Researcher: The target is thioredoxin from Aeropyrum: MSLSYVKEGLAVLEDGRLIYITPEEFRQLLQGDAILAVYSKTCPHCHRDWPQLIQASKEVDVPIVMFIWGSLIGERELSAARLEMNKAGVEGTPTLVFYKEGRIVDKLVGATPWSLKVEKAREIYGGEGHHHHHH

The starting binder is a nanobody, numbered sequentially along its chain: QVQLQESGGGLVQAGGSLRLSCAASGNISSIKGMGWYRQAPGKEREFVAGILSGVALYADSVKGRFTISRDNAKNTVYLQMNSLKPEDTAVYYCAAQLAGSTTRYWGQGTQVTVSS

Here is the predicted structure of the unmutated complex.
Amino acid sequence: MSLSYVKEGLAVLEDGRLIYITPEEFRQLLQGDAILAVYSKTCPHCHRDWPQLIQASKEVDVPIVMFIWGSLIGERELSAARLEMNKAGVEGTPTLVFYKEGRIVDKLVGATPWSLKVEKAREIYGGEGHHHHHH
Amino acid sequence: QVQLQESGGGLVQAGGSLRLSCAASGNISSIKGMGWYRQAPGKEREFVAGILSGVALYADSVKGRFTISRDNAKNTVYLQMNSLKPEDTAVYYCAAQLAGSTTRYWGQGTQVTVSS
Repeated sequence: MSLSYVKEGLAVLEDGRLIYITPEEFRQLLQGDAILAVYSKTCPHCHRDWPQLIQASKEVDVPIVMFIWGSLIGERELSAARLEMNKAGVEGTPTLVFYKEGRIVDKLVGATPWSLKVEKAREIYGGEGHHHHHH
Repeated sequence: QVQLQESGGGLVQAGGSLRLSCAASGNISSIKGMGWYRQAPGKEREFVAGILSGVALYADSVKGRFTISRDNAKNTVYLQMNSLKPEDTAVYYCAAQLAGSTTRYWGQGTQVTVSS
């Protein structure tokens, strides 16, 4: 699904599917282990990056908590997202912000390959996971 | 196209426990999240607990006292409510969230009354 057809708001991206959430659910998810993904419908880099995020969502084990920004965004949704963006120093889109136990521990700024998104997530949340043992 | 049926409400003394259940039926294959909201007289409906993307979420006022769980085989979500307080008195509503939609489905609610 192209970002052009995606509804603006707060959502969880799970296995390539969006589940729209309230500001309260948004805040509660970010108190644990989660990735905040800040995307804009008017940002060309966000449109190009969207397939990479979708692919990464099939590989990461923590929630990807979306803020999808556009001209029709509601005030409550914008307020909740802006608070987190300010805490993380988010200045552009797309940006991934990595939360561990509710603390911001890293960011990925700009369009990046899905494999880099997944590698970063595994370093933060998964511990080891390389080759000596698959299971 | 989703129906939600709550059960397990009632009258209980402060410090007591109740277990709420919510069974989902109908077009349930799209349900990605389930949870509980509550509404006391004269107040807005507020979030209590939910399971979304495999993560259990709790309002601050119920953390440590309430536990949410889900039985996927039965399409049923449970809310174990311990150490109940008079301020937990409300109608408790089950809610379901579907993938790709902003539509939420609500049950009819079940009354929980906690006496001092």

What does the site look like?

Modeller: It spans target strand residues V12, E14 and R17 to Y20, a helical surface including E24, E25, Q28 and L29, and loop residues such as K7, I21 and T22. All structures and binding outcomes here are computed from models of the complex, not measured.

Researcher: The first round is S101G in the binder's CDR3, where serine only grazes target Y20. What happens?

Modeller: It is expected to hurt badly, and the binder has no reliable placement. So faint a contact doesn't explain that; glycine may make the loop too flexible.

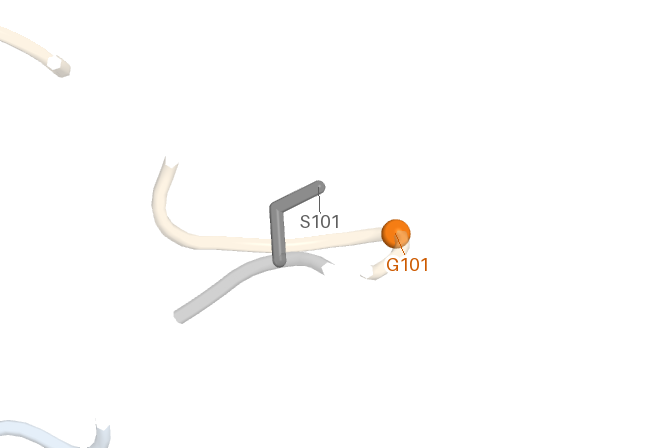
S101G laid onto the earlier pose, with no target residue near enough to draw; close-ups show old side chains in gray, new ones in orange and target residues in blue. Here and below, any dashes link polar atoms that lie close in one sampled model; the discussion ignores those that don't recur across predictions.

Researcher: What about L98W, at a CDR3 leucine with no consistent target contact?

Modeller: The modelled interaction gets much weaker, and the docking becomes uncertain. The contacts offer no explanation, though a bulky indole might distort the loop.

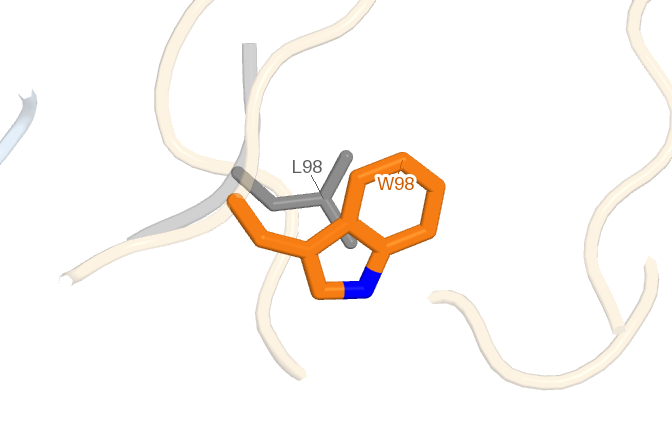
L98W, with no target residue near enough to draw.

Researcher: Binder K32, in CDR1, rests on target I19, near the like charge of target R17. How does K32S fare?

Modeller: It is expected to hurt. Serine still meets I19 and removes the charge pairing, so a long side chain here is probably worth more than any repulsion costs.

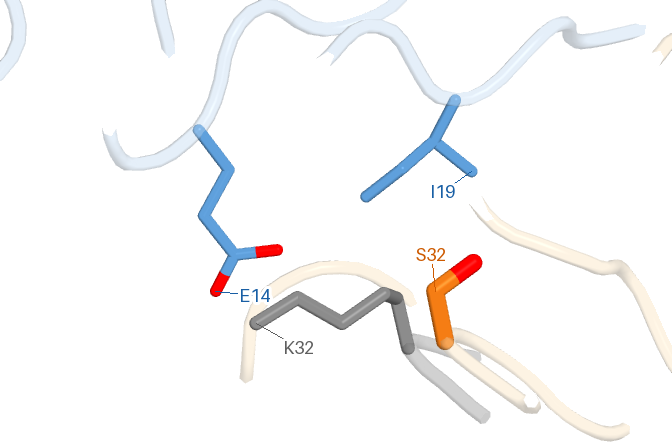
K32S with target E14 and I19.

Researcher: CDR2's Y58 brushes target Q28. And Y58R?

Modeller: The predicted interaction weakens, with no dependable binding arrangement. That light contact says little about why; the ring may help support CDR2.

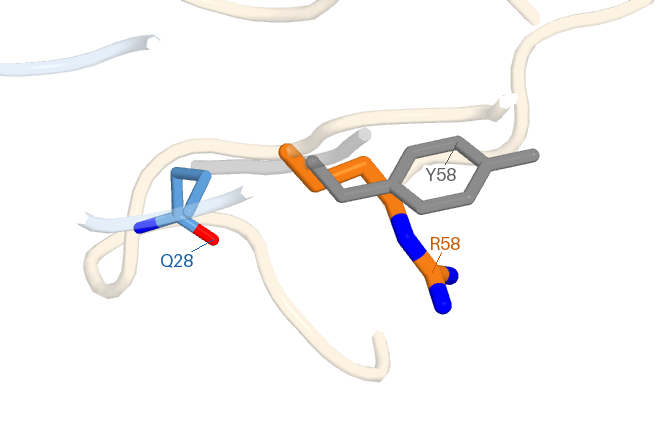
Y58R with target Q28.

Researcher: T102V changes a CDR3 threonine that lies against target K7 and Y20. What follows?

Modeller: This replacement is expected to hurt, and the binder's position becomes unclear. Valine has nearly the same shape, which suggests that the hydroxyl matters beside these partly polar neighbours.

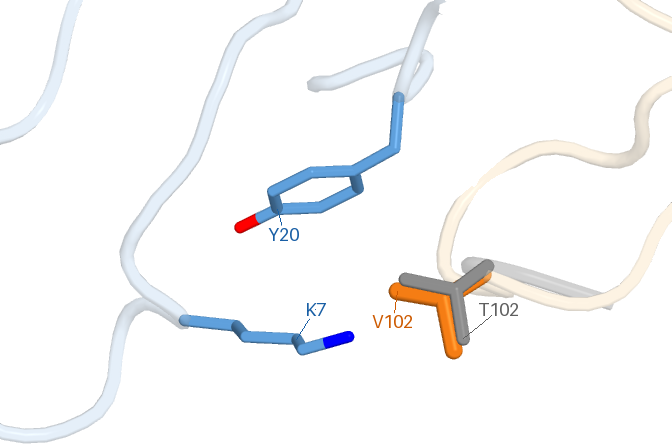
T102V laid onto the earlier pose, with target K7 and Y20.

Researcher: In CDR2, L52 sits against target V12 and I19. What does L52V do?

Modeller: It weakens the modelled interaction. Valine keeps V12 but loses I19, and hydrogen bonds disappear from binder Y37, S53 and K63 to target E25, E14 and Q31, respectively. A shorter side chain may underfill this hydrophobic patch and let the binder shift.

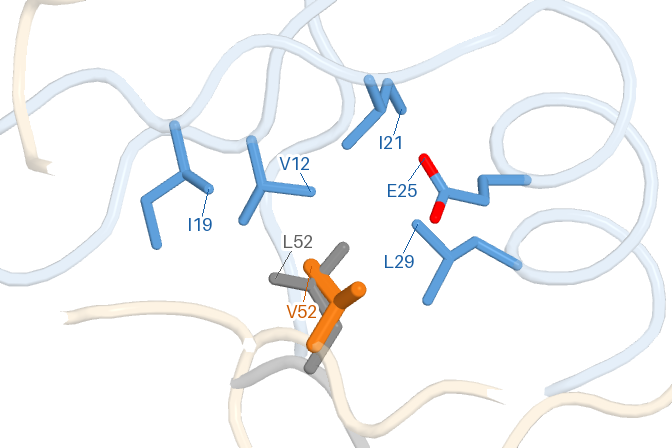
L52V with target V12, I19, I21, E25 and L29.

Researcher: And L52M, replacing that same leucine against V12 and I19?

Modeller: Methionine is expected to hurt too, leaving no trustworthy model of the complex. It is hydrophobic, but its flexible, unbranched chain may fit the patch less firmly.

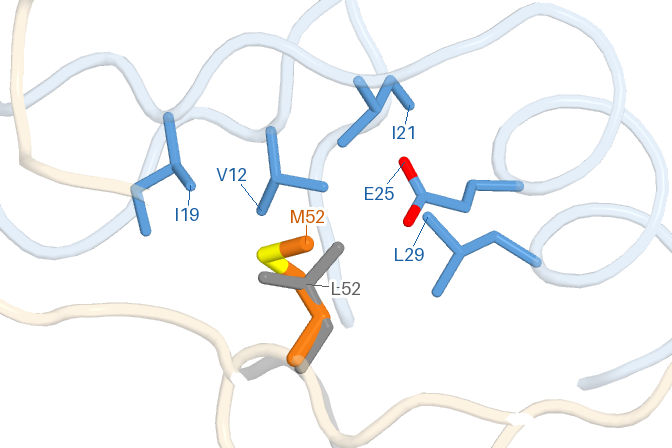
L52M with target V12, I19, I21, E25 and L29.

Researcher: CDR3's A99 lightly touches target R17 and L18. How does A99S go?

Modeller: The modelled interaction gets far weaker, and no convincing placement emerges. The contacts hardly account for this, although a hydroxyl could be costly if buried without a partner.

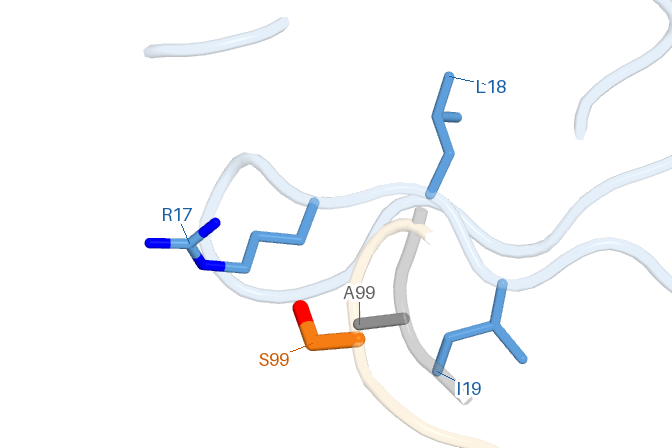
A99S with target R17, L18 and I19.

Researcher: Binder G100 forms a backbone-to-backbone hydrogen bond with target L18. What about G100P?

Modeller: It is expected to hurt severely, with the docking left unresolved. Proline lacks an amide hydrogen and restricts the backbone, either of which could spoil pairing with the target strand. None of these replacements is kept, so the starting design remains the current lead.

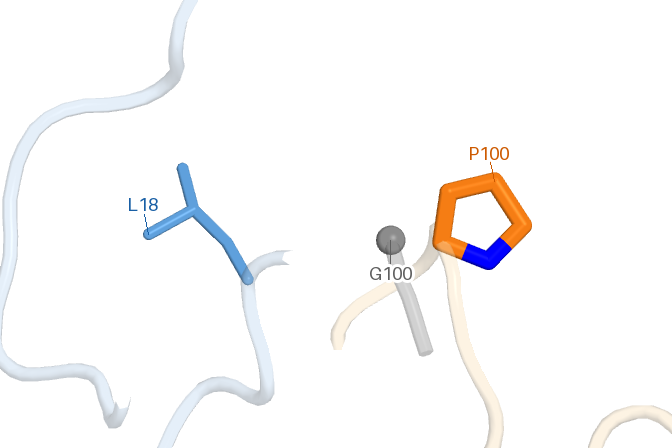
G100P laid onto the earlier pose, with target L18.

Researcher: Q97, in CDR3, skims target I19, Y20, I21 and E25. What comes of Q97A?

Modeller: The modelled interaction gets stronger, and Q97A enters the current lead. Alanine only grazes I19, but binder L52 gains contact with target E25, and binder R104 gains a hydrogen bond to the Y20 backbone. Trimming the glutamine probably lets its neighbours settle closer.

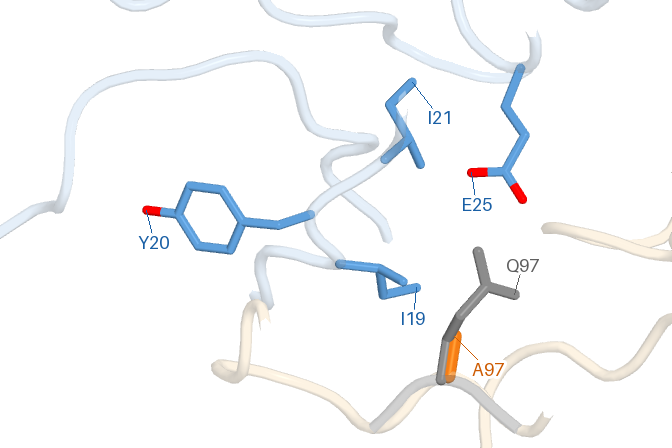
Q97A with target I19, Y20, I21 and E25.

Researcher: With binder L52 now leaning on target E25, what does L52I do?

Modeller: It is expected to help, and is carried forward. Isoleucine contacts both I21 and E25, while binder Y37 gains a hydrogen bond to target T22. Leucine's bulk, branched nearer the backbone, seems to fit well. Valine and methionine appear only without Q97A, so that comparison is imperfect.

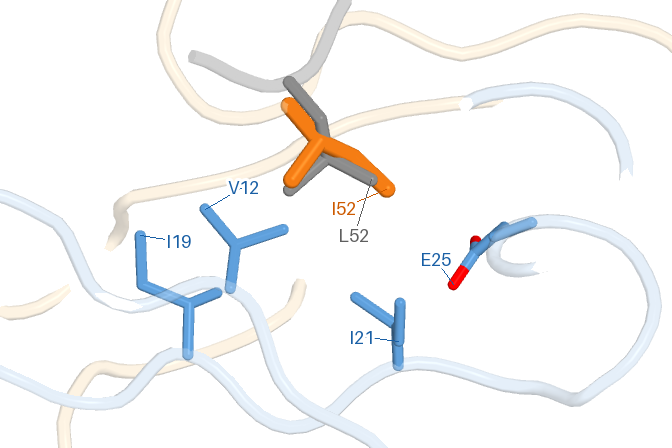
L52I with target V12, I19, I21 and E25.

Researcher: This round is G100N, at the glycine whose backbone pairs with target L18. What is predicted?

Modeller: A stronger interaction, so N100 joins the current lead. It keeps the backbone pairing, adds another hydrogen bond to the L18 backbone and lies against target R17, as binder A99 now does. Binder S53 loses its hydrogen bond to E14. Unlike proline, asparagine can apparently reinforce the strand contact without disturbing it.

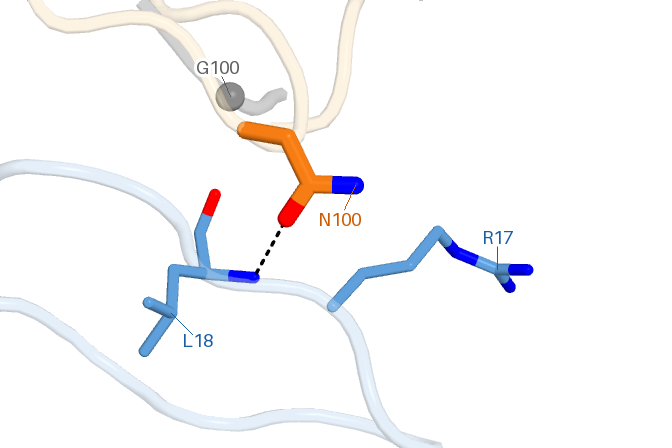
G100N with target R17 and L18.

Researcher: Binder K32 still touches target I19, close to R17. How about K32R?

Modeller: The modelled interaction is essentially unchanged, so lysine stays. Arginine keeps both the I19 contact and the nearby like charge, and the S53 bond to E14 returns. Given the serine result, either long, basic side chain seems adequate.

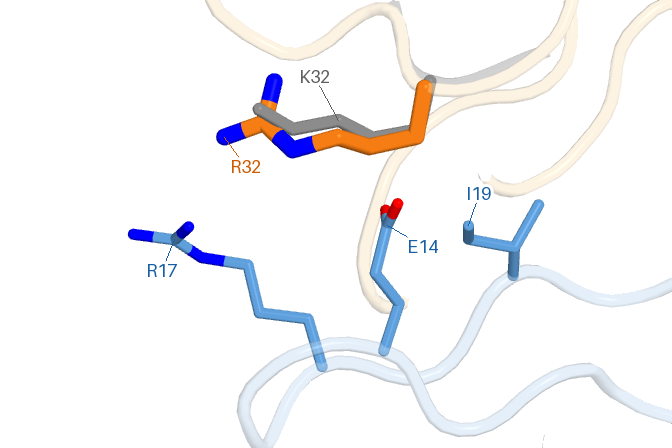
K32R with target E14, R17 and I19.

Researcher: In the current lead, CDR2's S53 makes only glancing contact with target V12 and E14. What does S53A change?

Modeller: It is expected to make little difference, and isn't kept. Alanine touches the same residues just as lightly, suggesting that the hydroxyl contributes little at this stage.

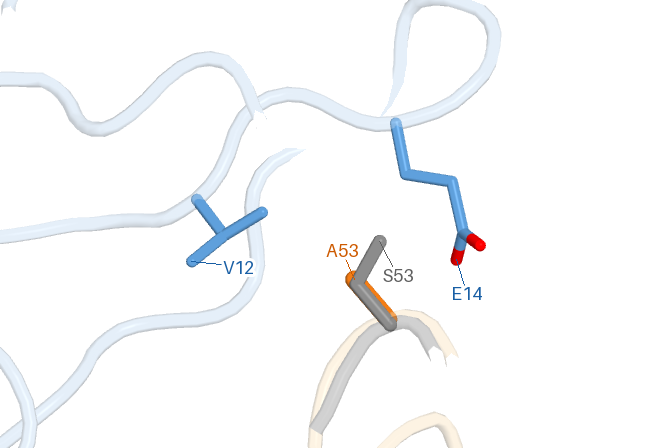
S53A with target V12 and E14.

Researcher: And S53V, at that same serine beside V12 and E14?

Modeller: Valine is expected to help, and goes into the current lead. It nestles against V12, E14 and I19, though binder I52 loses contact with target V12, and binder V55 with target P63. Its branched hydrophobic side chain likely fills space that serine and alanine leave open.

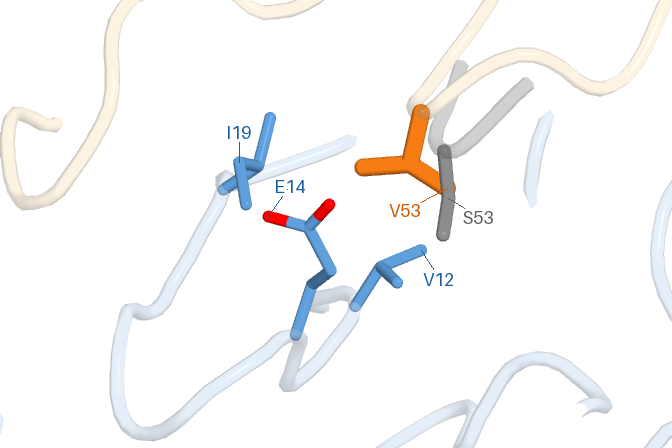
S53V with target V12, E14 and I19.

Researcher: Binder N100 lies against target R17 and hydrogen-bonds to the L18 backbone. What happens with N100Y?

Modeller: The modelled interaction becomes much weaker, so asparagine stays. Tyrosine keeps the backbone pairing, touches R17 and L18, and bonds to the target G16 backbone. However, the extra bond to L18 goes, as do the Y37 bond to T22 and the contacts of V53 with I19 and A99 with R17. The large ring probably displaces the binder, costing more than its own contacts add.

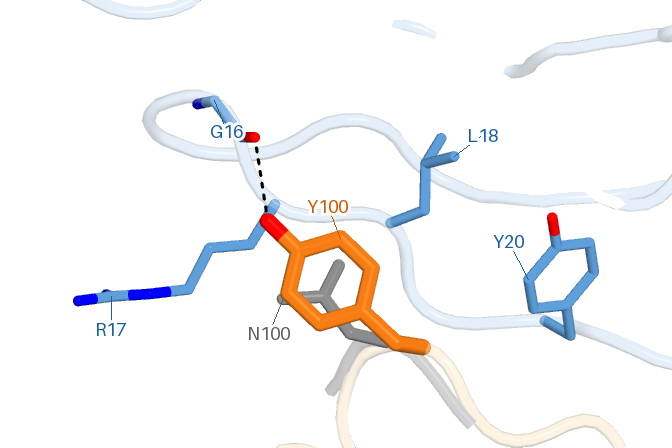
N100Y with target G16, R17, L18 and Y20.

Researcher: Which design is best overall?

Modeller: The one carrying L52I, S53V, Q97A and G100N, with a confidently modelled interface and a far stronger predicted interaction than the start: QVQLQESGGGLVQAGGSLRLSCAASGNISSIKGMGWYRQAPGKEREFVAGIIVGVALYADSVKGRFTISRDNAKNTVYLQMNSLKPEDTAVYYCAAALANSTTRYWGQGTQVTVSS

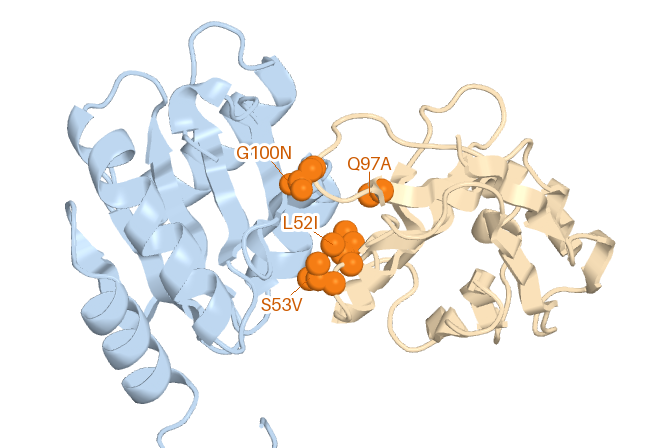
The whole final complex, with the target pale blue, the binder pale orange and side chains that differ from the start as orange spheres.

Researcher: What does this target want from a binder?

Modeller: The predictions favor branched hydrophobic side chains in CDR2: I52 against target I21 and E25, and V53 against V12, E14 and I19. Binder V55 and L57 cover target L29.

Along the target strand, they favor a compact, polar N100 bonded to the L18 backbone, alanine at binder positions 97 and 99, T102 against K7 and Y20, and a long, basic residue at 32 over I19.

Polar anchors complete the modelled interface, though their worth isn't tested by replacement. Binder Y37 bonds to target T22 and E25, R104 forms a salt bridge with E25 and bonds to the Y20 backbone, and D60 engages R27 and Q28.

The predictions argue against valine or methionine at 52, proline or tyrosine at 100, serine at 32, and valine at 102. They also counsel care with binder Y58, L98, A99 and S101, where the replacements tried are expected to hurt even though the original residues make little or no contact with the target in the starting model.